# Side-chain replacements in a nanobody against CPL3

The target is RNA polymerase II C-terminal domain phosphatase-like 3 (CPL3) from Arabidopsis thaliana.

Target sequence: FASQKLSLVLDIDHTLLNSAKFNEVESRHEEILRKKEEQDREKPYRHLFRFLHMGMWTKLRPGIWNFLEKASKLYELHLYTMGNKLYATEMAKLLDPKGVLFNGRVISKGDDGDPLDGDERVPKSKDLEGVMGMESSVVIIDDSVRVWPQHKMNLIAVERYLYFPCSRRQFGLLGPSLLEL

Starting nanobody, numbered sequentially along the chain: EVQLVESGGGLVQPGGSLTLSCAASGFTFSDYSLAWYRQAPGKKRELVAGISSGGSTVYDDSVKGRFTISRDNAKNSVYLQMNSLRAEDTAVYYCARVESSSGSGSTDYWGQGTLVTVSS

The two are predicted to dock like this:
């Protein structure tokens, strides 16, 4: 019998991982990243990736592989990003190389809008439309509280994961990033 | 001002081919990823293909092997070669600039679109 599982909705950026474009990474940091990526390839579960076709570096949050394995046993997992489908698809493949965690439960909002309609319809917030199950039984993990104005009771807010220096600057934070430590 | 202008749409028979072009201006073209999206009547817009600033490509599964995205940085243009066209490819096709500074890869500018009709 299929068990009844709660739904777990996972934000991508700054929650599960941090990405930085190649042109936002200084040459001295690029050298460090290449060395770290080479060493990371020797490990059974990788956390640092260089995506030539996306033009970006991606660093997974520590513990992510164990988290996803355990969470998948307890929850139906959903990815939910304000990014576009191109980005969402690539990150889903990265996080789920065997295709057994999300099973197409990937929501991306960055492609929404109608250029032929004068109304602005690009969403500025997330909601649970398209997430299966009762809203009262959905758990959300996200670094941003403000993007969930109607579902704050469902939200577990986490500290932003900011690995790259450009990501810290994006949020106005001083001091070294995790890459620099 | 950022502008993206699509061209090359039209009426084509099933199994035919068509090349879409997108001329870009108002930004440093070689620094950005570009993408093609399409929207069929009554349906949501969907990604067709993307090309990074470095020339790497990604395709929706429904068009793999039939469509090819390319870019020419000297002409500030991105192209979509569409082969083996089917009725379900009928849509308005949009050129888009992909903003990737936040790690999300959000699309921030759209063209006005060019209509492709695949019909007998």
């Amino acid at each position: 019998f299929a068990s009844q599982k709660l739904s777990l909705v996972l934000d991508i950026d700054h929650t599960l991982l941090n990405s930085a474009k190649f042109n936002e990474v200084e040459s001295r940091h690029e050298e460090i990243l290449r060395k770290k990526e080479e060493q990371d390839r020797e490990k059974p579960y990788r956390h640092l990736f260089r995506f030539l076709h996306m033009g970006m570096w991606t660093k997974l949050r520590p513990g992510i592989w164990n988290f996803l394995e355990k969470a998948s046993k307890l929850y139906e997992l959903h990815l939910y990003t304000m990014g576009n489908k191109l980005y969402a698809t690539e990150m889903a493949k990265l996080l789920d190389p065997k295709g057994v965690l999300f099973n197409g439960r990937v929501i991306s909002k960055g492609d929404d809008g109608d250029p032929l309609d004068g109304d602005e319809r690009v969403p500025k917030s997330k909601d649970l439309e398209g997430v299966m199950g009762m809203e009262s039984s959905v758990v959300i993990i996200d670094d941003s509280v403000r993007v969930w104005p109607q579902h704050k009771m469902n939200l577990i807010a986490v500290e932003r994961y900011l690995y790259f220096p450009c990501s810290r600057r994006q949020f106005g934070l001083l001091g070294p990033s995790l890459l620099e430590l | 001002e950022v502008q993206l202008v699509e061209s090359g749409g039209g009426l084509v028979q099933p199994g035919g081919s068509l090349t879409l072009s997108c001329a870009a201006s108002g930004f440093t073209f070689s620094d950005y990823s570009l993408a093609w999206y399409r929207q069929a009547p009554g349906k949501k817009r969907e990604l067709v293909a993307g090309i990074s600033s470095g020339g790497s490509t990604v395709y929706d599964d429904s068009v793999k092997g039939r469509f090819t995205i390319s870019r020419d940085n000297a002409k500030n243009s991105v192209y979509l070669q569409m082969n083996s066209l089917r009725a379900e490819d009928t849509a308005v096709y949009y050129c888009a600039r992909v903003e990737s500074s936040s790690g999300s890869g959000s699309t921030d500018y759209w063209g006005q679109g060019t209509l492709v009709t695949v019909s007998s």

All structures and binding effects here are model predictions, and experiments might show something different.

## Design 1: T107S

T107S probably makes no real difference to predicted affinity. The replacement removes a methyl group in the binder's CDR3 loop and keeps the hydroxyl. Neither this variant nor the starting nanobody can be placed reliably on the target, so there are no contacts to compare. The starting sequence remains the working design.

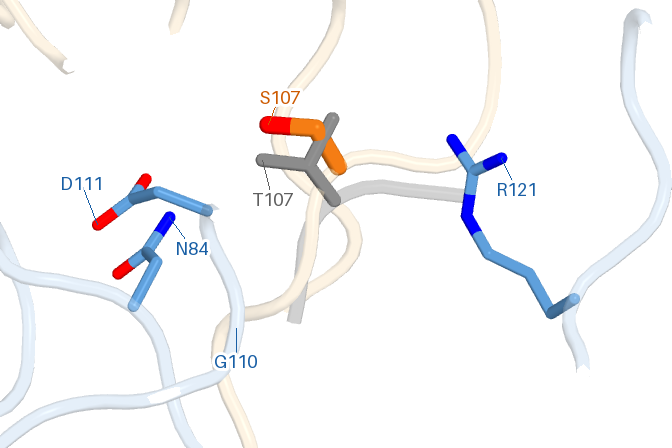
T107S with target Asn84, Gly110, Asp111 and Arg121, showing the old side chain in gray, the new one in orange and target residues in blue. The close-ups each come from a single predicted structure, whose polar contacts are dashed; a bond that most other predictions lack is treated as absent in the text.

## Design 2: S52Y/S102Y

The computed verdict on S52Y/S102Y is inconsequential. Tyrosines in CDR2 and CDR3 offer more surface to bury than serines do, yet the binder's placement stays uncertain. Neither is kept.

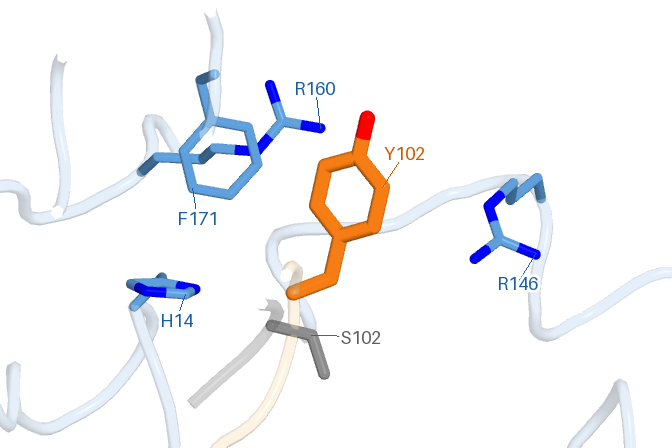
S102Y with target His14, Arg146, Arg160 and Phe171, the old binder superimposed on the new pose.

## Design 3: S52Y/S100T/S102Y/S104E

Predicted engagement of the target by S52Y/S100T/S102Y/S104E stays as poor as before. Adding a methyl group and a negative charge in CDR3 to the two tyrosines still yields no trustworthy binding mode. The working design is unchanged.

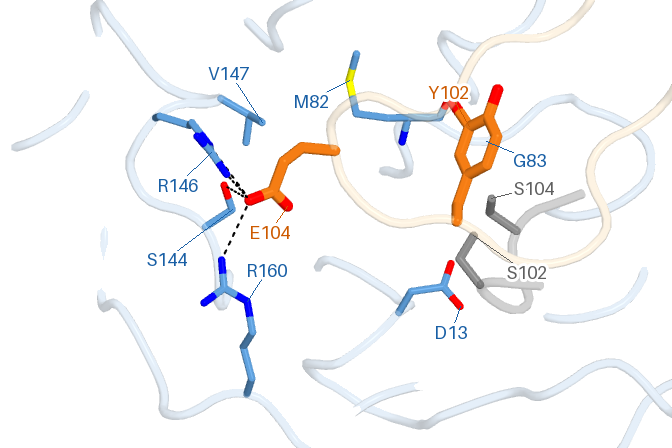
S102Y and S104E with target Asp13, Met82, Arg146 and Arg160, the old binder superimposed on the new pose.

## Design 4: S102Y/S104E/S106Y

S102Y/S104E/S106Y reads as no real change in expected affinity. Three CDR3 serines give way to two aromatic rings and a carboxylate, but the nanobody still has no dependable position on the target. We stay with the starting sequence.

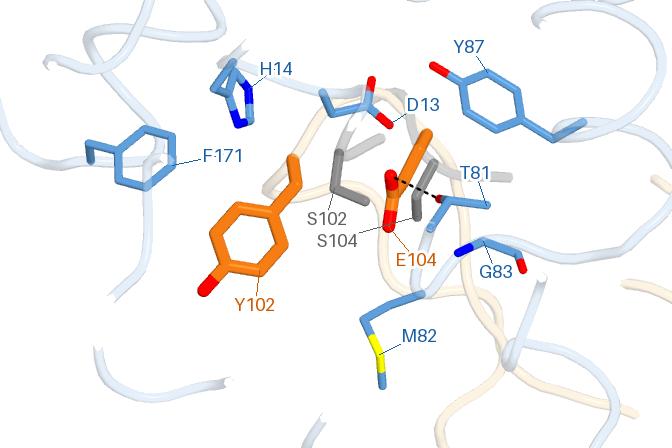
S104E and S102Y with target Asp13, His14, Thr81, Tyr87 and Phe171.

## Design 5: S33W/S52Y/S104E

The prediction for S33W/S52Y/S104E is strongly beneficial. A defined interface appears where the serines gave none. In CDR1, Trp33 lies against target Met54, Met56, Leu86 and Tyr87 and hydrogen-bonds to the Met54 backbone. In CDR2, Tyr52 meets target His53, Met54, Leu86 and Glu90 and hydrogen-bonds to the Leu86 backbone. Both rings plausibly suit this patch because they cover nonpolar surface while supplying a polar group.

Binder Glu104 is harder to rationalize, since it touches target Asp13 and brings two negative charges together. Design 3 contains S52Y and S104E without benefit, which points toward Trp33, but no design tests that replacement alone. All three enter the working design.

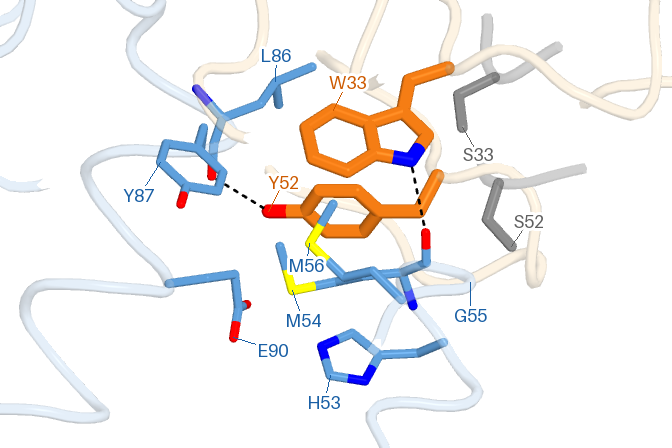
S52Y and S33W with target His53, Met54, Met56, Leu86, Tyr87 and Glu90.

## Design 6: S102Y

Modelled engagement holds about level with S102Y. Binder Ser102 only grazes target Asp13, His14 and Gln170, whereas the tyrosine rests against target Glu24, Cys166 and Gln170 and hydrogen-bonds to Glu24 through its backbone.

Meanwhile, binder Ser101 loses its own bond to Glu24, and binder Arg45 loses its packing against target Gly113. The gains and losses may simply cancel. The replacement is not kept.

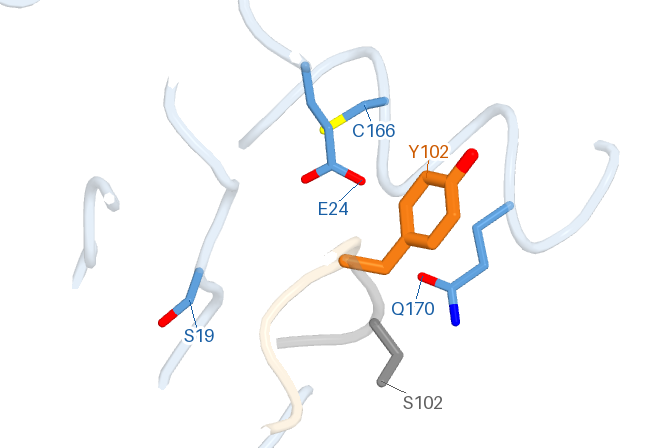
S102Y with target Ser19, Glu24, Cys166 and Gln170.

## Design 7: S106Y

S106Y probably leaves predicted affinity where it is. Binder Ser106 hardly reaches target Asn84, while the tyrosine leans on target Val122, and neighbouring binder Thr107 gains a main-chain hydrogen bond with target Gly110. The same Ser101 and Arg45 contacts disappear as in design 6, perhaps offsetting the additions. The working design keeps its serine.

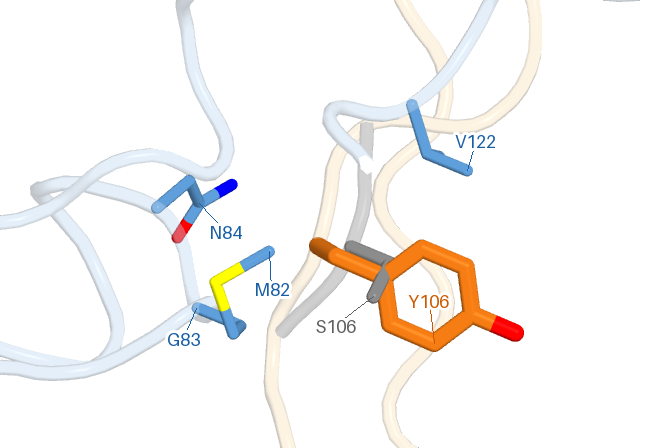
S106Y with target Met82, Gly83, Asn84 and Val122.

## Design 8: G103K/G105Y

G103K/G105Y is computed to be roughly neutral. Binder Gly103 hydrogen-bonds through its backbone to target Tyr87. The lysine gives up that bond, touches target Gln170 and sits near target Arg121, another positive charge. Binder Tyr105 keeps one of the glycine's two bonds to target Asn84, contacts target Asp13, Ser19, Met56 and Tyr87, and bonds to the Ser19 backbone.

Among other shifts, binder Glu99 moves its salt bridge from target Lys21 to Arg121, and binder Glu1 approaches the likewise negative target Asp119. Repulsion may cancel the extra packing, though the two replacements cannot be separated here. Neither goes forward.

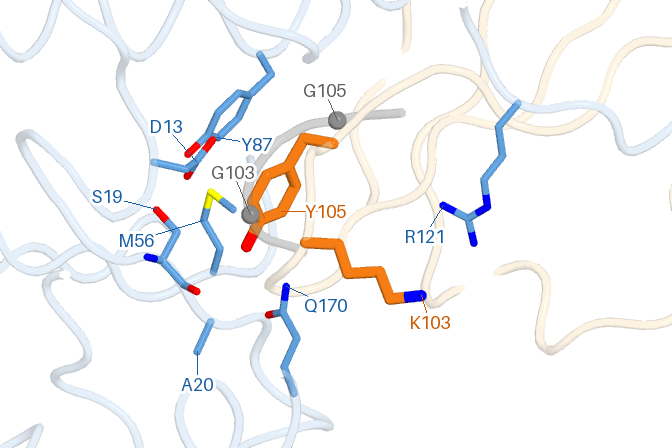
G105Y and G103K with target Asp13, Ser19, Met56, Tyr87, Arg121 and Gln170.

## Design 9: S100T

Predicted engagement intensifies greatly with S100T. In CDR3, Ser100 sits against target Lys21, whereas the threonine contacts target Met56, part of the patch under binder Trp33. Binder Glu104 also gains packing against target Met82, Gly83 and Tyr87, although the Ser101 and Arg45 contacts are again lost.

Because this is a single replacement, the credit is clear. A reasonable inference is that the added methyl group suits the methionine, while the branched side chain helps seat the loop. Thr100 joins the working design.

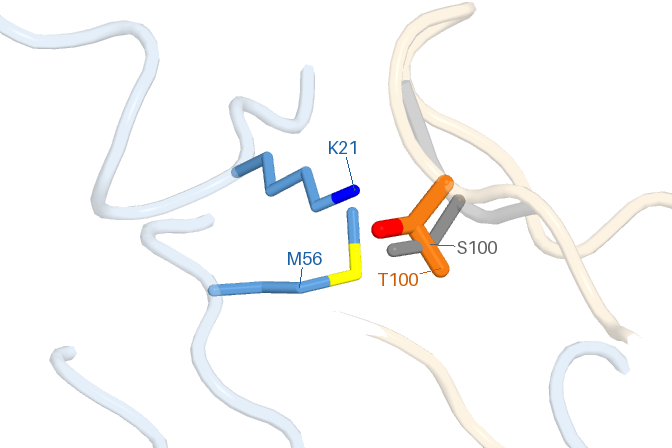
S100T with target Lys21 and Met56.

## Design 10: V58Y/S106Y

V58Y/S106Y probably brings a slight gain in predicted affinity. In CDR2, Val58 touches target Leu86, and the longer tyrosine reaches target Thr89 as well. Binder Tyr106 turns a glancing contact with target Val122 into real packing, and binder Thr107 again bonds with target Gly110.

In exchange, the salt bridge from binder Asp60 to target Lys85 is lost, as is packing by binder Val98 and Glu104 against target Asn84 and Met82, respectively. S106Y alone is neutral in design 7, but that binder lacks Thr100, so we cannot assign the gain to Tyr58. Both replacements are kept.

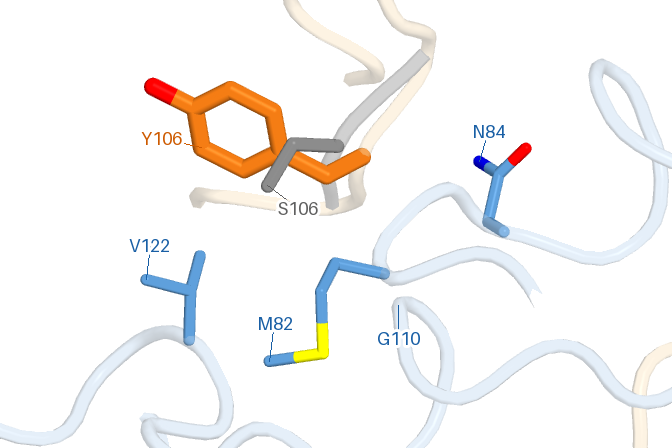
S106Y with target Met82, Asn84, Gly110 and Val122.

## Design 11: Y58W/S102Y/Y109V

The modelled effect of Y58W/S102Y/Y109V is negligible. Binder Trp58 adds target Lys85 to the tyrosine's contacts, and binder Tyr102 meets target Glu24 and Gln170. In CDR3, Val109 loses the packing that Tyr109 makes against target Arg121, and binder Glu104 loses a hydrogen bond to target Thr81. The changes may balance, or each may matter little. None is adopted.

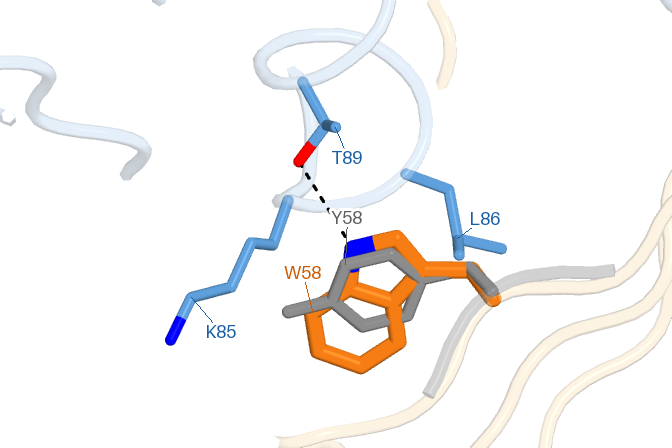
Y58W with target Lys85, Leu86 and Thr89.

## Design 12: E99Y/S102Y/Y109S

Computed engagement wanes sharply with E99Y/S102Y/Y109S. In CDR3, Glu99 forms a salt bridge with target Lys21 and Tyr109 lies against target Arg121, but neither successor holds a lasting target contact. Binder Thr100 also leaves target Met56, and binder Glu104 loses its bond to target Thr81. New contacts from binder Tyr102 to target Glu24, Cys166 and Gln170 do not compensate.

Design 11 tolerates both Tyr102 and the loss of the Tyr109 ring, so removal of the Glu99 charge is the leading suspect. It is not isolated, however, and serine at 109 may behave differently from valine. The working design stands.

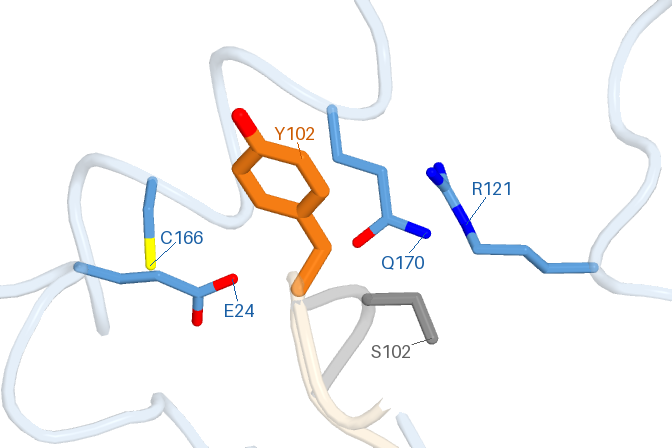
S102Y with target Glu24, Arg121, Cys166 and Gln170.

## Design 13: S53Y/G54S/S102Y

For S53Y/G54S/S102Y, we expect no real difference in affinity. In CDR2, Ser53 bonds to the backbone of target Met54, and Gly54 to that of target His53. After replacement, binder Tyr53 takes over the main-chain bond to His53 and covers target Met54 and Gly55, while binder Ser54 rests against His53.

Binder Tyr102 again reaches target Glu24 and Gln170, but binder Asp31 and Thr107 lose their bonds to target Asn23 and Gly110, respectively. This looks like an even trade, and it is not carried forward.

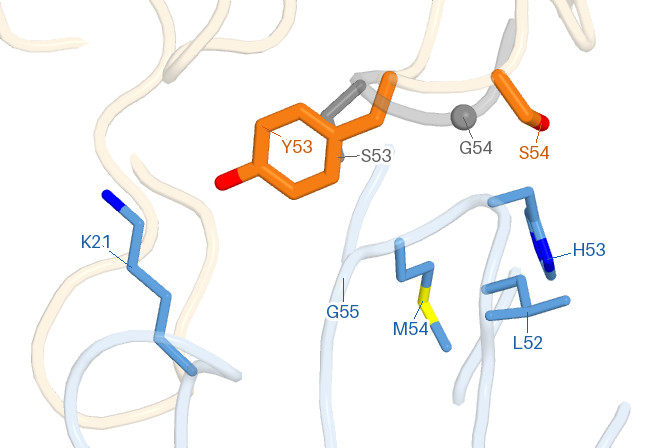
S53Y and G54S with target Lys21, Leu52, His53, Met54 and Gly55.

## Design 14: S56N/S102Y

The predicted verdict on S56N/S102Y is inconsequential. In CDR2, Asn56 touches target His53 just as the serine does, with no new hydrogen bond from its amide. Binder Tyr102 replaces the serine's faint contacts with its familiar ones to target Glu24 and Gln170, and the contacts do not explain why this brings no benefit. Neither replacement is kept.

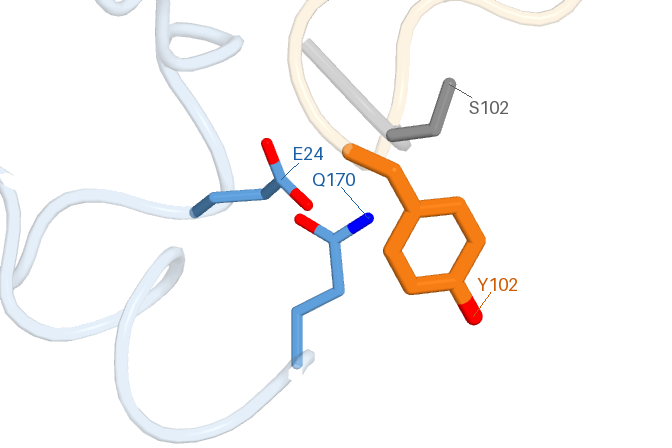
S102Y with target Glu24 and Gln170.

## The resulting binder: S33W/S52Y/V58Y/S100T/S104E/S106Y

Design 10 is the best overall, with far better predicted binding than the starting nanobody and a confidently modelled interface.

Final sequence: EVQLVESGGGLVQPGGSLTLSCAASGFTFSDYWLAWYRQAPGKKRELVAGIYSGGSTYYDDSVKGRFTISRDNAKNSVYLQMNSLRAEDTAVYYCARVETSSGEGYTDYWGQGTLVTVSS

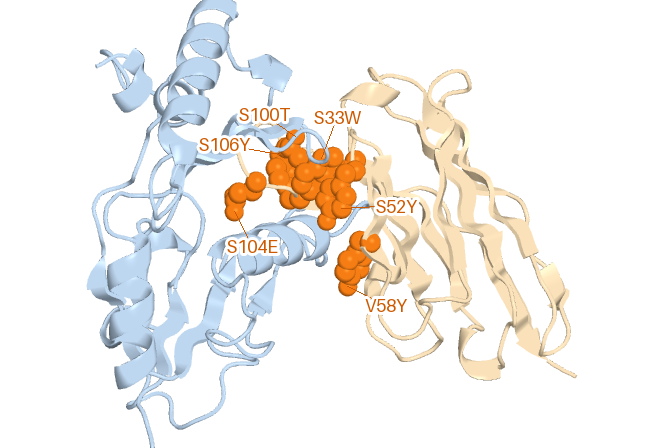
The whole final complex, with the target in pale blue, the binder in pale orange and side chains that differ from the start as orange spheres.

## What CPL3 wants from a binder

The predictions favor covering the nonpolar patch of target Met54, Met56, Leu86 and Tyr87. Aromatic side chains that can also hydrogen-bond suit binder positions 33 and 52, and threonine at 100 is the clearest single improvement. Tyrosines at binder positions 58 and 106 together add a little more.

Around this core, the predictions favor keeping an acidic residue at binder position 99, opposite target Lys21. Binder Glu104 belongs to the favored combination and bonds to target Thr81, though its own value beside target Asp13 remains uncertain.

The combination to avoid is E99Y/S102Y/Y109S, which removes both the salt bridge and the threonine's contact with target Met56. Larger side chains at binder positions 53, 54, 56, 102, 103 and 105 bring no predicted advantage in the combinations tried, so each new contact should be weighed against those it displaces.